Scientist: The target is thioredoxin from Sulfurimonas: MKKLILFALMSTLLFGEGYKEFAKEMSYETNYETALNKAKKENKNLMVLIISNFCPWCTKFEKKTLTDKTVDGALKSKYIPLIINKEEGNFPSYLTAPVVPTVFFVKTNEEKVFHESVGFSSKAEFLNLLKQLK

The starting minibinder is: DEARELFRRFKESGGNELYLGNFLQEMADVDEDEEDEALDLMAEYMGDEHFRRFRRLKRRLRREKKQGKITRSEMLRRLMRFATQ

Predicted complex (target, then binder):
Amino acid sequence: MKKLILFALMSTLLFGEGYKEFAKEMSYETNYETALNKAKKENKNLMVLIISNFCPWCTKFEKKTLTDKTVDGALKSKYIPLIINKEEGNFPSYLTAPVVPTVFFVKTNEEKVFHESVGFSSKAEFLNLLKQLK
Amino acid sequence: DEARELFRRFKESGGNELYLGNFLQEMADVDEDEEDEALDLMAEYMGDEHFRRFRRLKRRLRREKKQGKITRSEMLRRLMRFATQ
């Protein structure tokens, strides 16, 4: 009885909070102002991943692409990664995305998007994008 | 399963773009000869003329993507824009 109830509660919680566990594991920021300040301090731009509560393609992107060590290394060499759940509402309106996942690449000093990647990207596609962006 | 459920949720939510965006991601890589009941639901929702225009757009964008002229991101952006007009 107690084990079944706990298992069901954990499963439900993981669906709604799995991105926070991903962020902790991958050292992604979850607060916009914190990420912006870190980016300024490190003289880097932002990579902002927008997700939602119900997003199977977000889960796939996280697990198949963003956890790859080569992708992670390439990403962090240029950007401070920030993950935001759009349904939680703690982010600037210029980062509003109708499709999830969406990645915004942001010029830190201007707080201006310079590139947008809509939808799931494979390891190869995302790594190629990172090589082309400045 | 996934595409039909996503479109049903889109309709039931009164047009929540989140479900439409996921539906379009499921359907973006599907060839015309593999299209199924999920697209029938979309045709019923948007009407025959709009659906024919949607299918023509999707076919064109998939061709351009295969040719390397556009990315999957560009294709999805255009499909989403058309579907929400």

Colleague: All structures and binding outcomes here are computed predictions, not measurements.

Scientist: Binder L6, in helix 1, rests against target F54. Is L6Y predicted to bind better, worse or the same?

Colleague: About the same, so the starting design remains the current lead. Tyrosine keeps target F54 and also reaches P56, but that seems to add little.

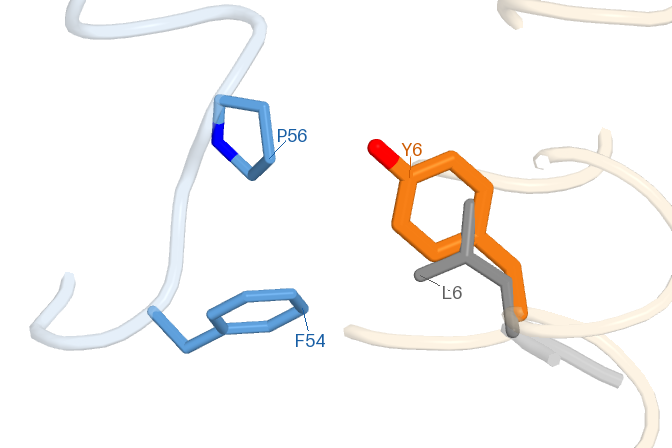
L6Y beside target F54 and P56, with the old side chain gray, the new one orange and target residues blue. Each close-up shows one of several predicted models, with close polar atoms joined by dashes; the text counts only contacts that most of the models share.

Scientist: L6M comes with E26L, in helix 2, where the glutamate lies against target W57 and hydrogen-bonds to it. Does this mutant gain or lose predicted affinity?

Colleague: Neither, and the lead stays. Methionine trades target F54 for P56, leucine still touches W57, and binder N22 gains hydrogen bonds to target F54 and W57. These may offset the glutamate's lost bond.

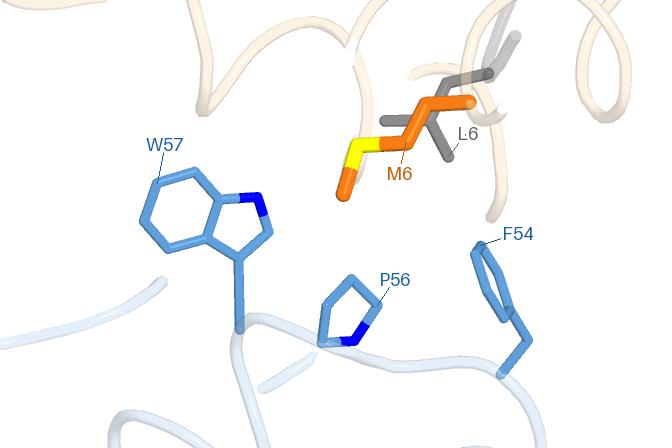
L6M with target F54, P56 and W57.

Scientist: Binder G21 only grazes target V99. What is the predicted consequence of G21T?

Colleague: Decline, and a large one. No reliable binding arrangement emerges. Helix 2 probably lies too close to the target here to admit a branched side chain.

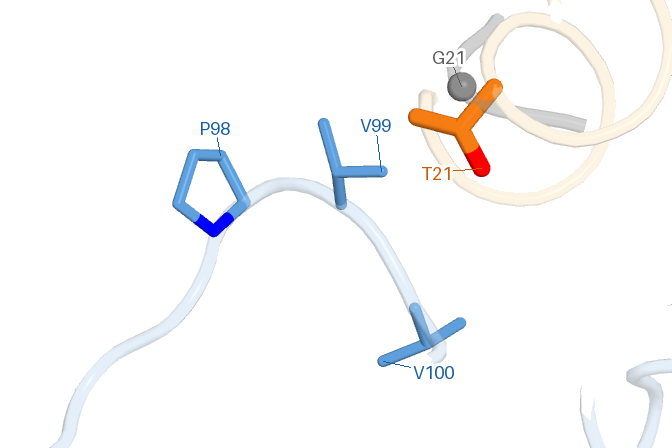
G21T with target P98, V99 and V100.

Scientist: Binder Q25 touches target W57 and hydrogen-bonds to the backbone of V100 and F120. Binder L76, in helix 5, meets target V118. Is Q25A with L76F a stronger or weaker binder?

Colleague: Much weaker, as predicted, with no dependable placement. Alanine cannot make glutamine's side-chain hydrogen bonds, a plausible cause, though this mutant alone cannot separate the mutations.

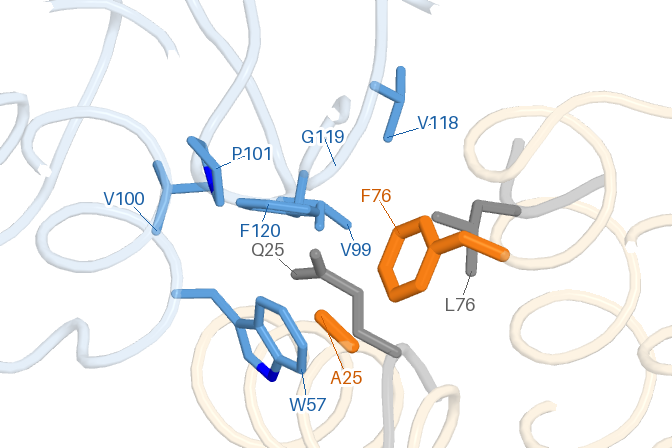
Q25A and L76F with target W57, V100, V118 and F120.

Scientist: Q25E is paired with S73V, whose serine touches target S117 and V118 and hydrogen-bonds to the V118 backbone. Is modelled binding less or more tight?

Colleague: Far less tight, and the complex is uncertain. Glutamate cannot donate hydrogen bonds as glutamine does, and valine lacks serine's hydroxyl. Either could leave target backbone groups without a partner.

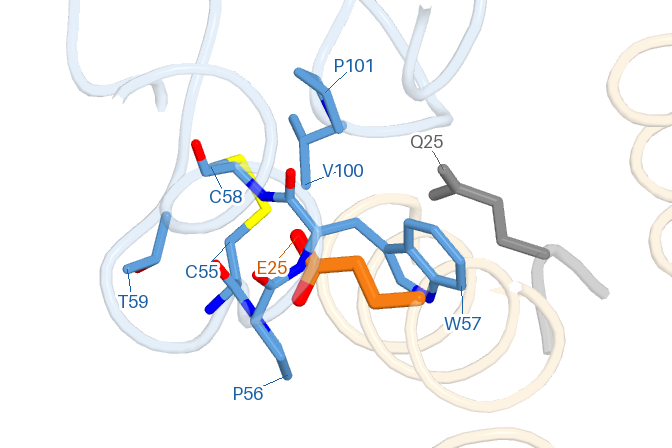
Q25E laid onto the earlier design's pose, near target W57, V100 and P101.

Scientist: Binder L18 sits against target S52, K86 and V100. Might L18V, together with L76F beside target V118, be expected to bind more poorly?

Colleague: No, it is predicted to bind far better, and becomes the current lead. Valine keeps target K86 and V100, and its backbone hydrogen-bonds to that of P98. Phenylalanine spreads over target V99, V118 and G119, while binder S73 loses its contacts. The smaller residue may let helix 2 settle closer as the ring covers a nonpolar patch, but neither can be credited alone. Since L76F is acceptable here, Q25A looks the likelier cause of the earlier decline.

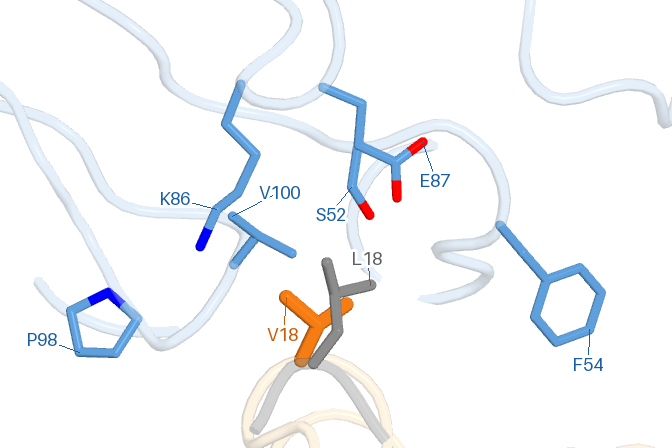
L18V with target S52, K86, P98 and V100.

Scientist: Binder M80 leans on target V99. Is M80F better, worse or the same against this new lead?

Colleague: The same in predicted binding, so it is not kept. The ring also meets target V99, while other contacts come and go. Either hydrophobic side chain apparently serves.

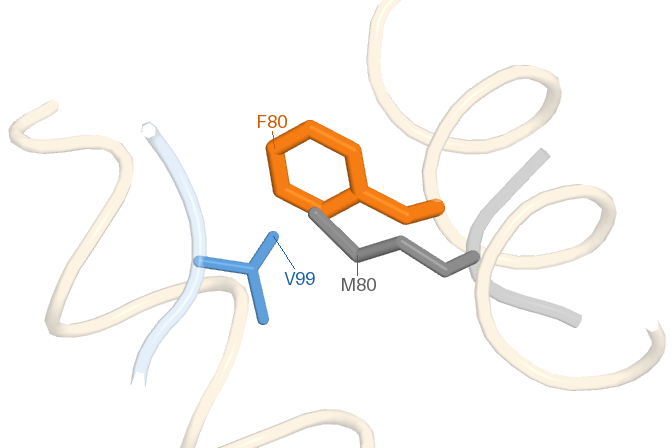
M80F with target V99.

Scientist: In the lead, binder E26 contacts target W57 and forms a salt bridge with K60. Binder K58, in helix 4, has no lasting target contact. Does E26A with K58Y gain or lose affinity?

Colleague: It loses a great deal of predicted affinity, with no convincing docked structure. Alanine may be too short to cover target W57 and cannot pair with K60, though this pair alone does not assign blame.

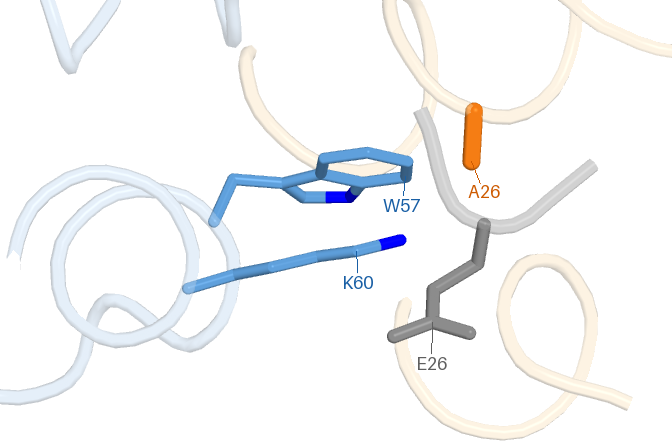
E26A with target W57 and K60.

Scientist: Then take K58Y alone, at that noncontacting position. What is the predicted consequence?

Colleague: Improvement, by a wide margin, so K58Y joins L18V and L76F in the current lead. Tyrosine makes no lasting target contact either. Elsewhere, binder V18, D29 and R72 pick up target S52, W57 and S117, respectively, and other contacts drop away. The contacts do not explain the gain, but the result points to E26A as the previous mutant's problem.

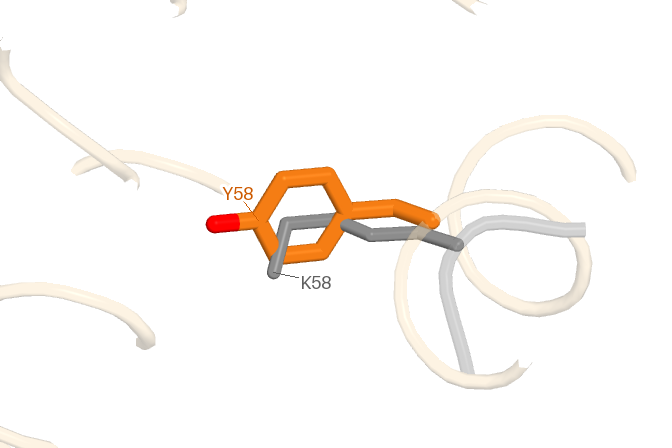
K58Y, with the old binder laid onto the new pose and no target residue close enough to draw.

Scientist: Binder E17 lies against target P98. Is E17F stronger or weaker than the current lead?

Colleague: Much weaker in the prediction. Phenylalanine still touches P98, but binder V18 loses target S52, and binder R72 loses hydrogen bonds to target S117 and V118. The bulky ring may shift how the whole binder sits.

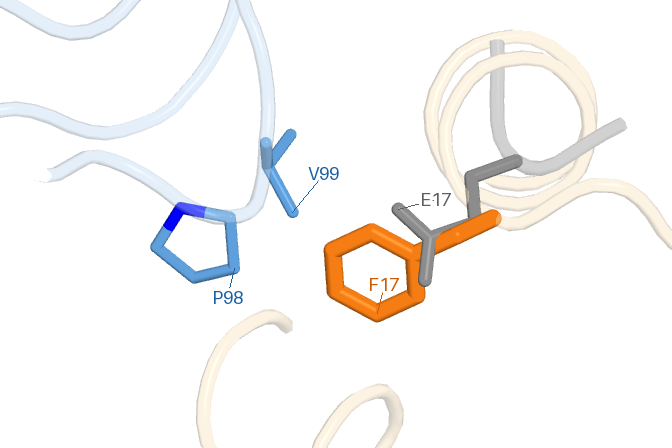
E17F near target P98 and V99, with the old binder laid onto the new pose.

Scientist: Binder N22 nestles against target C55 and W57, hydrogen-bonding to the backbone of W57 and V100. Binder Q25 also holds the target backbone. Does N22D with Q25R bind less or more tightly?

Colleague: Far less tightly, by prediction, and no trustworthy complex forms. Both neutral amides become charged, which probably suits these close backbone contacts poorly. Their separate effects are unknown.

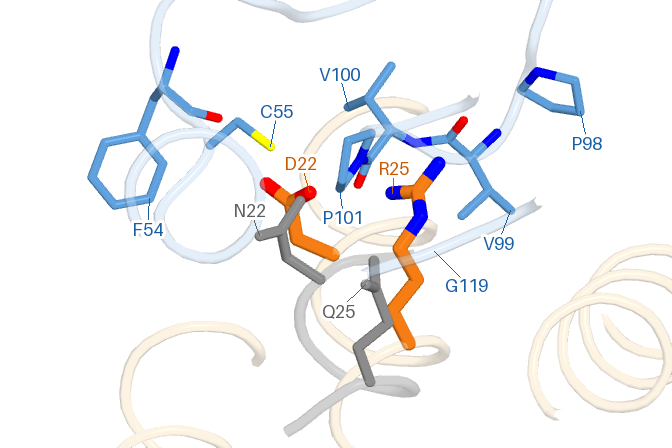
Q25R and N22D laid onto the earlier design's pose, near target C55, V99, V100 and G119.

Scientist: Binder R77 forms a salt bridge with target E116. Might R77L be expected to bind more poorly?

Colleague: Yes, much poorer binding is expected. Leucine finds target V118, but the salt bridge goes, as do binder R72's hydrogen bonds to target S117 and V118. The charge pair may hold helix 5 in line with that target strand.

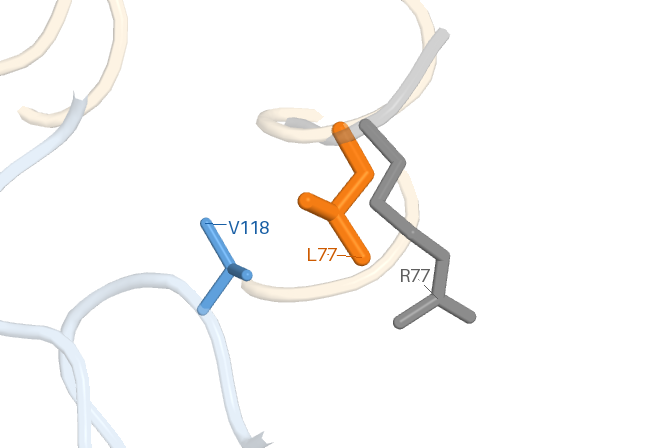
R77L near target V118, with the old binder laid onto the new pose.

Scientist: Binder L6 now touches target P56, and binder R9 lies along target F54. Is L6R with R9N better, worse or the same?

Colleague: Far worse in predicted binding. The new arginine keeps target P56, but asparagine hardly reaches F54. Binder V18 also loses target V100, and binder N22 loses target C55. Uncovering the F54 ring may be costly, though either mutation could contribute.

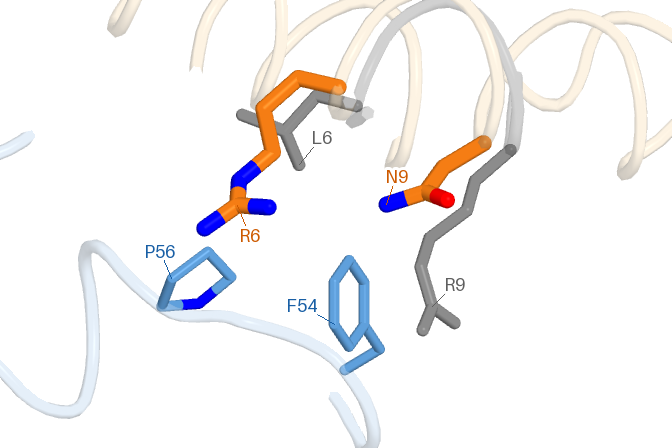
L6R and R9N with target F54 and P56.

Scientist: Binder V18 fits against target S52 and V100, and binder E26 hydrogen-bonds to target W57. Does V18Y with E26M gain or lose affinity?

Colleague: Predicted affinity falls sharply, leaving the binder's position unresolved. Tyrosine may crowd a site that accepts valine or leucine. The earlier tolerance of E26L makes methionine less suspect, without clearing it.

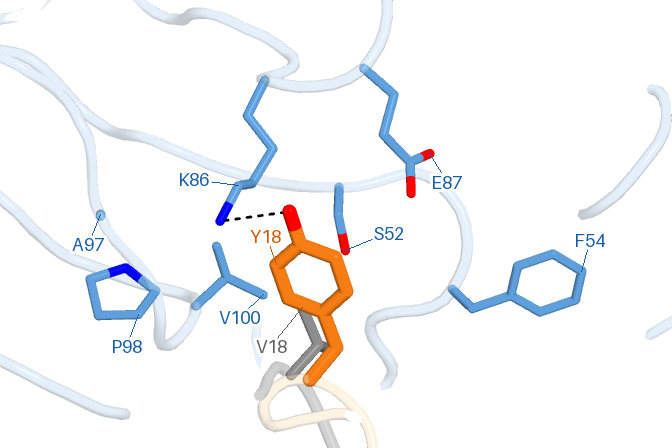
V18Y with target S52, K86, P98 and V100.

Scientist: Binder K65, in helix 4, has no persistent target contact, and binder F76 now only brushes target V118. What verdict describes the prediction for K65Y with F76T?

Colleague: Decline. Tyrosine skims target E125, and threonine scarcely meets V99, V118 and G119. Binder R72 gives up hydrogen bonds to target S117 and V118 and lies against W57 and F120. Losing the ring's bulk may reseat helix 5, but the two effects are not separated.

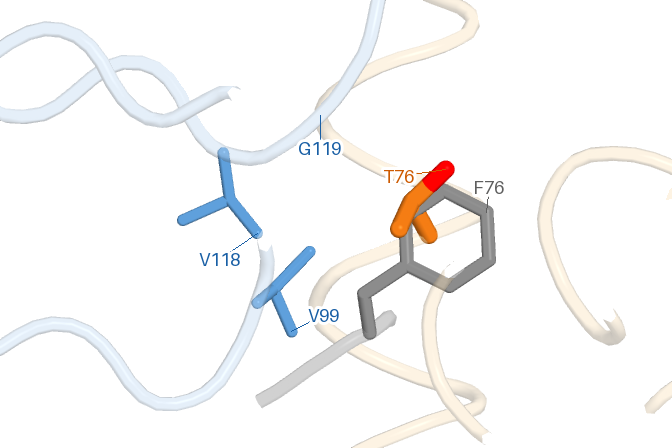
F76T with target V99, V118 and G119.

Scientist: Binder Y19 presses against target F54. Might Y19F be expected to bind more poorly?

Colleague: Yes, far poorer binding is expected, with no credible bound arrangement. Only a hydroxyl is removed, so it appears to matter, although the contact with target F54 does not explain why.

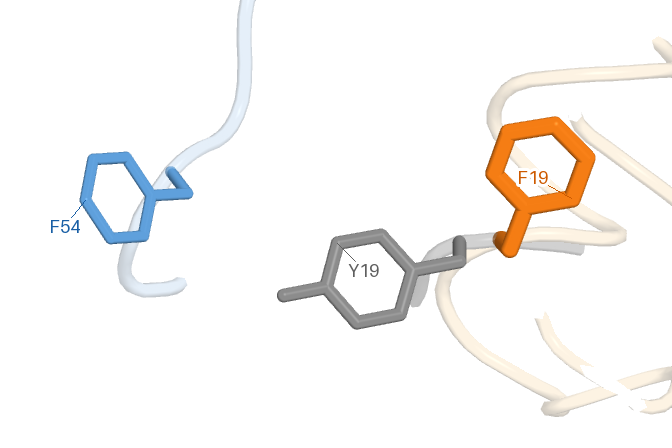
Y19F with target F54.

Scientist: Which design comes out best overall?

Colleague: The one carrying L18V, K58Y and L76F. It is predicted to bind far better than the start, with a confidently modelled interface: DEARELFRRFKESGGNEVYLGNFLQEMADVDEDEEDEALDLMAEYMGDEHFRRFRRLYRRLRREKKQGKITRSEMFRRLMRFATQ

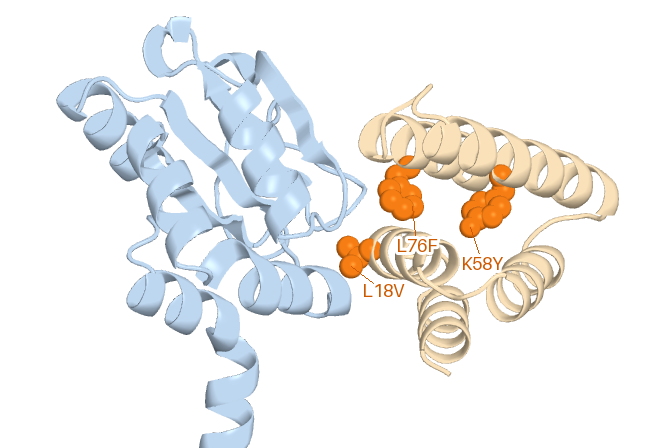
The final complex, with the target pale blue, the binder pale orange and side chains that differ from the start as orange spheres.

Scientist: What does this target want from a binder?

Colleague: The predictions favor a close-fitting helix 2, with glycine at 21 and neutral amides at 22 and 25 that hydrogen-bond to the target backbone at W57, V100 and F120. They favor a compact aliphatic residue at binder position 18, glutamate over phenylalanine at 17, and enough side chain at 26 to reach target W57. Binder R9 and Y19, hydroxyl included, cover target F54.

On helix 5, binder R72 and S73 hydrogen-bond along the target strand around V118, while binder R72 and R77 pair with target E125 and E116. Phenylalanine at 76 is favored in combination with valine at 18, and tyrosine at 58 helps for reasons that remain unclear. Binder positions 6 and 80 tolerate other large, mostly nonpolar side chains.

The predictions argue against adding bulk at 17 or 21, trimming 26 to alanine, or removing the R77 charge or the Y19 hydroxyl. Less certainly, because the evidence comes from paired mutations, they also disfavor charges at 22 and 25, an aromatic ring at 18, and short side chains at 9, 25 and 76.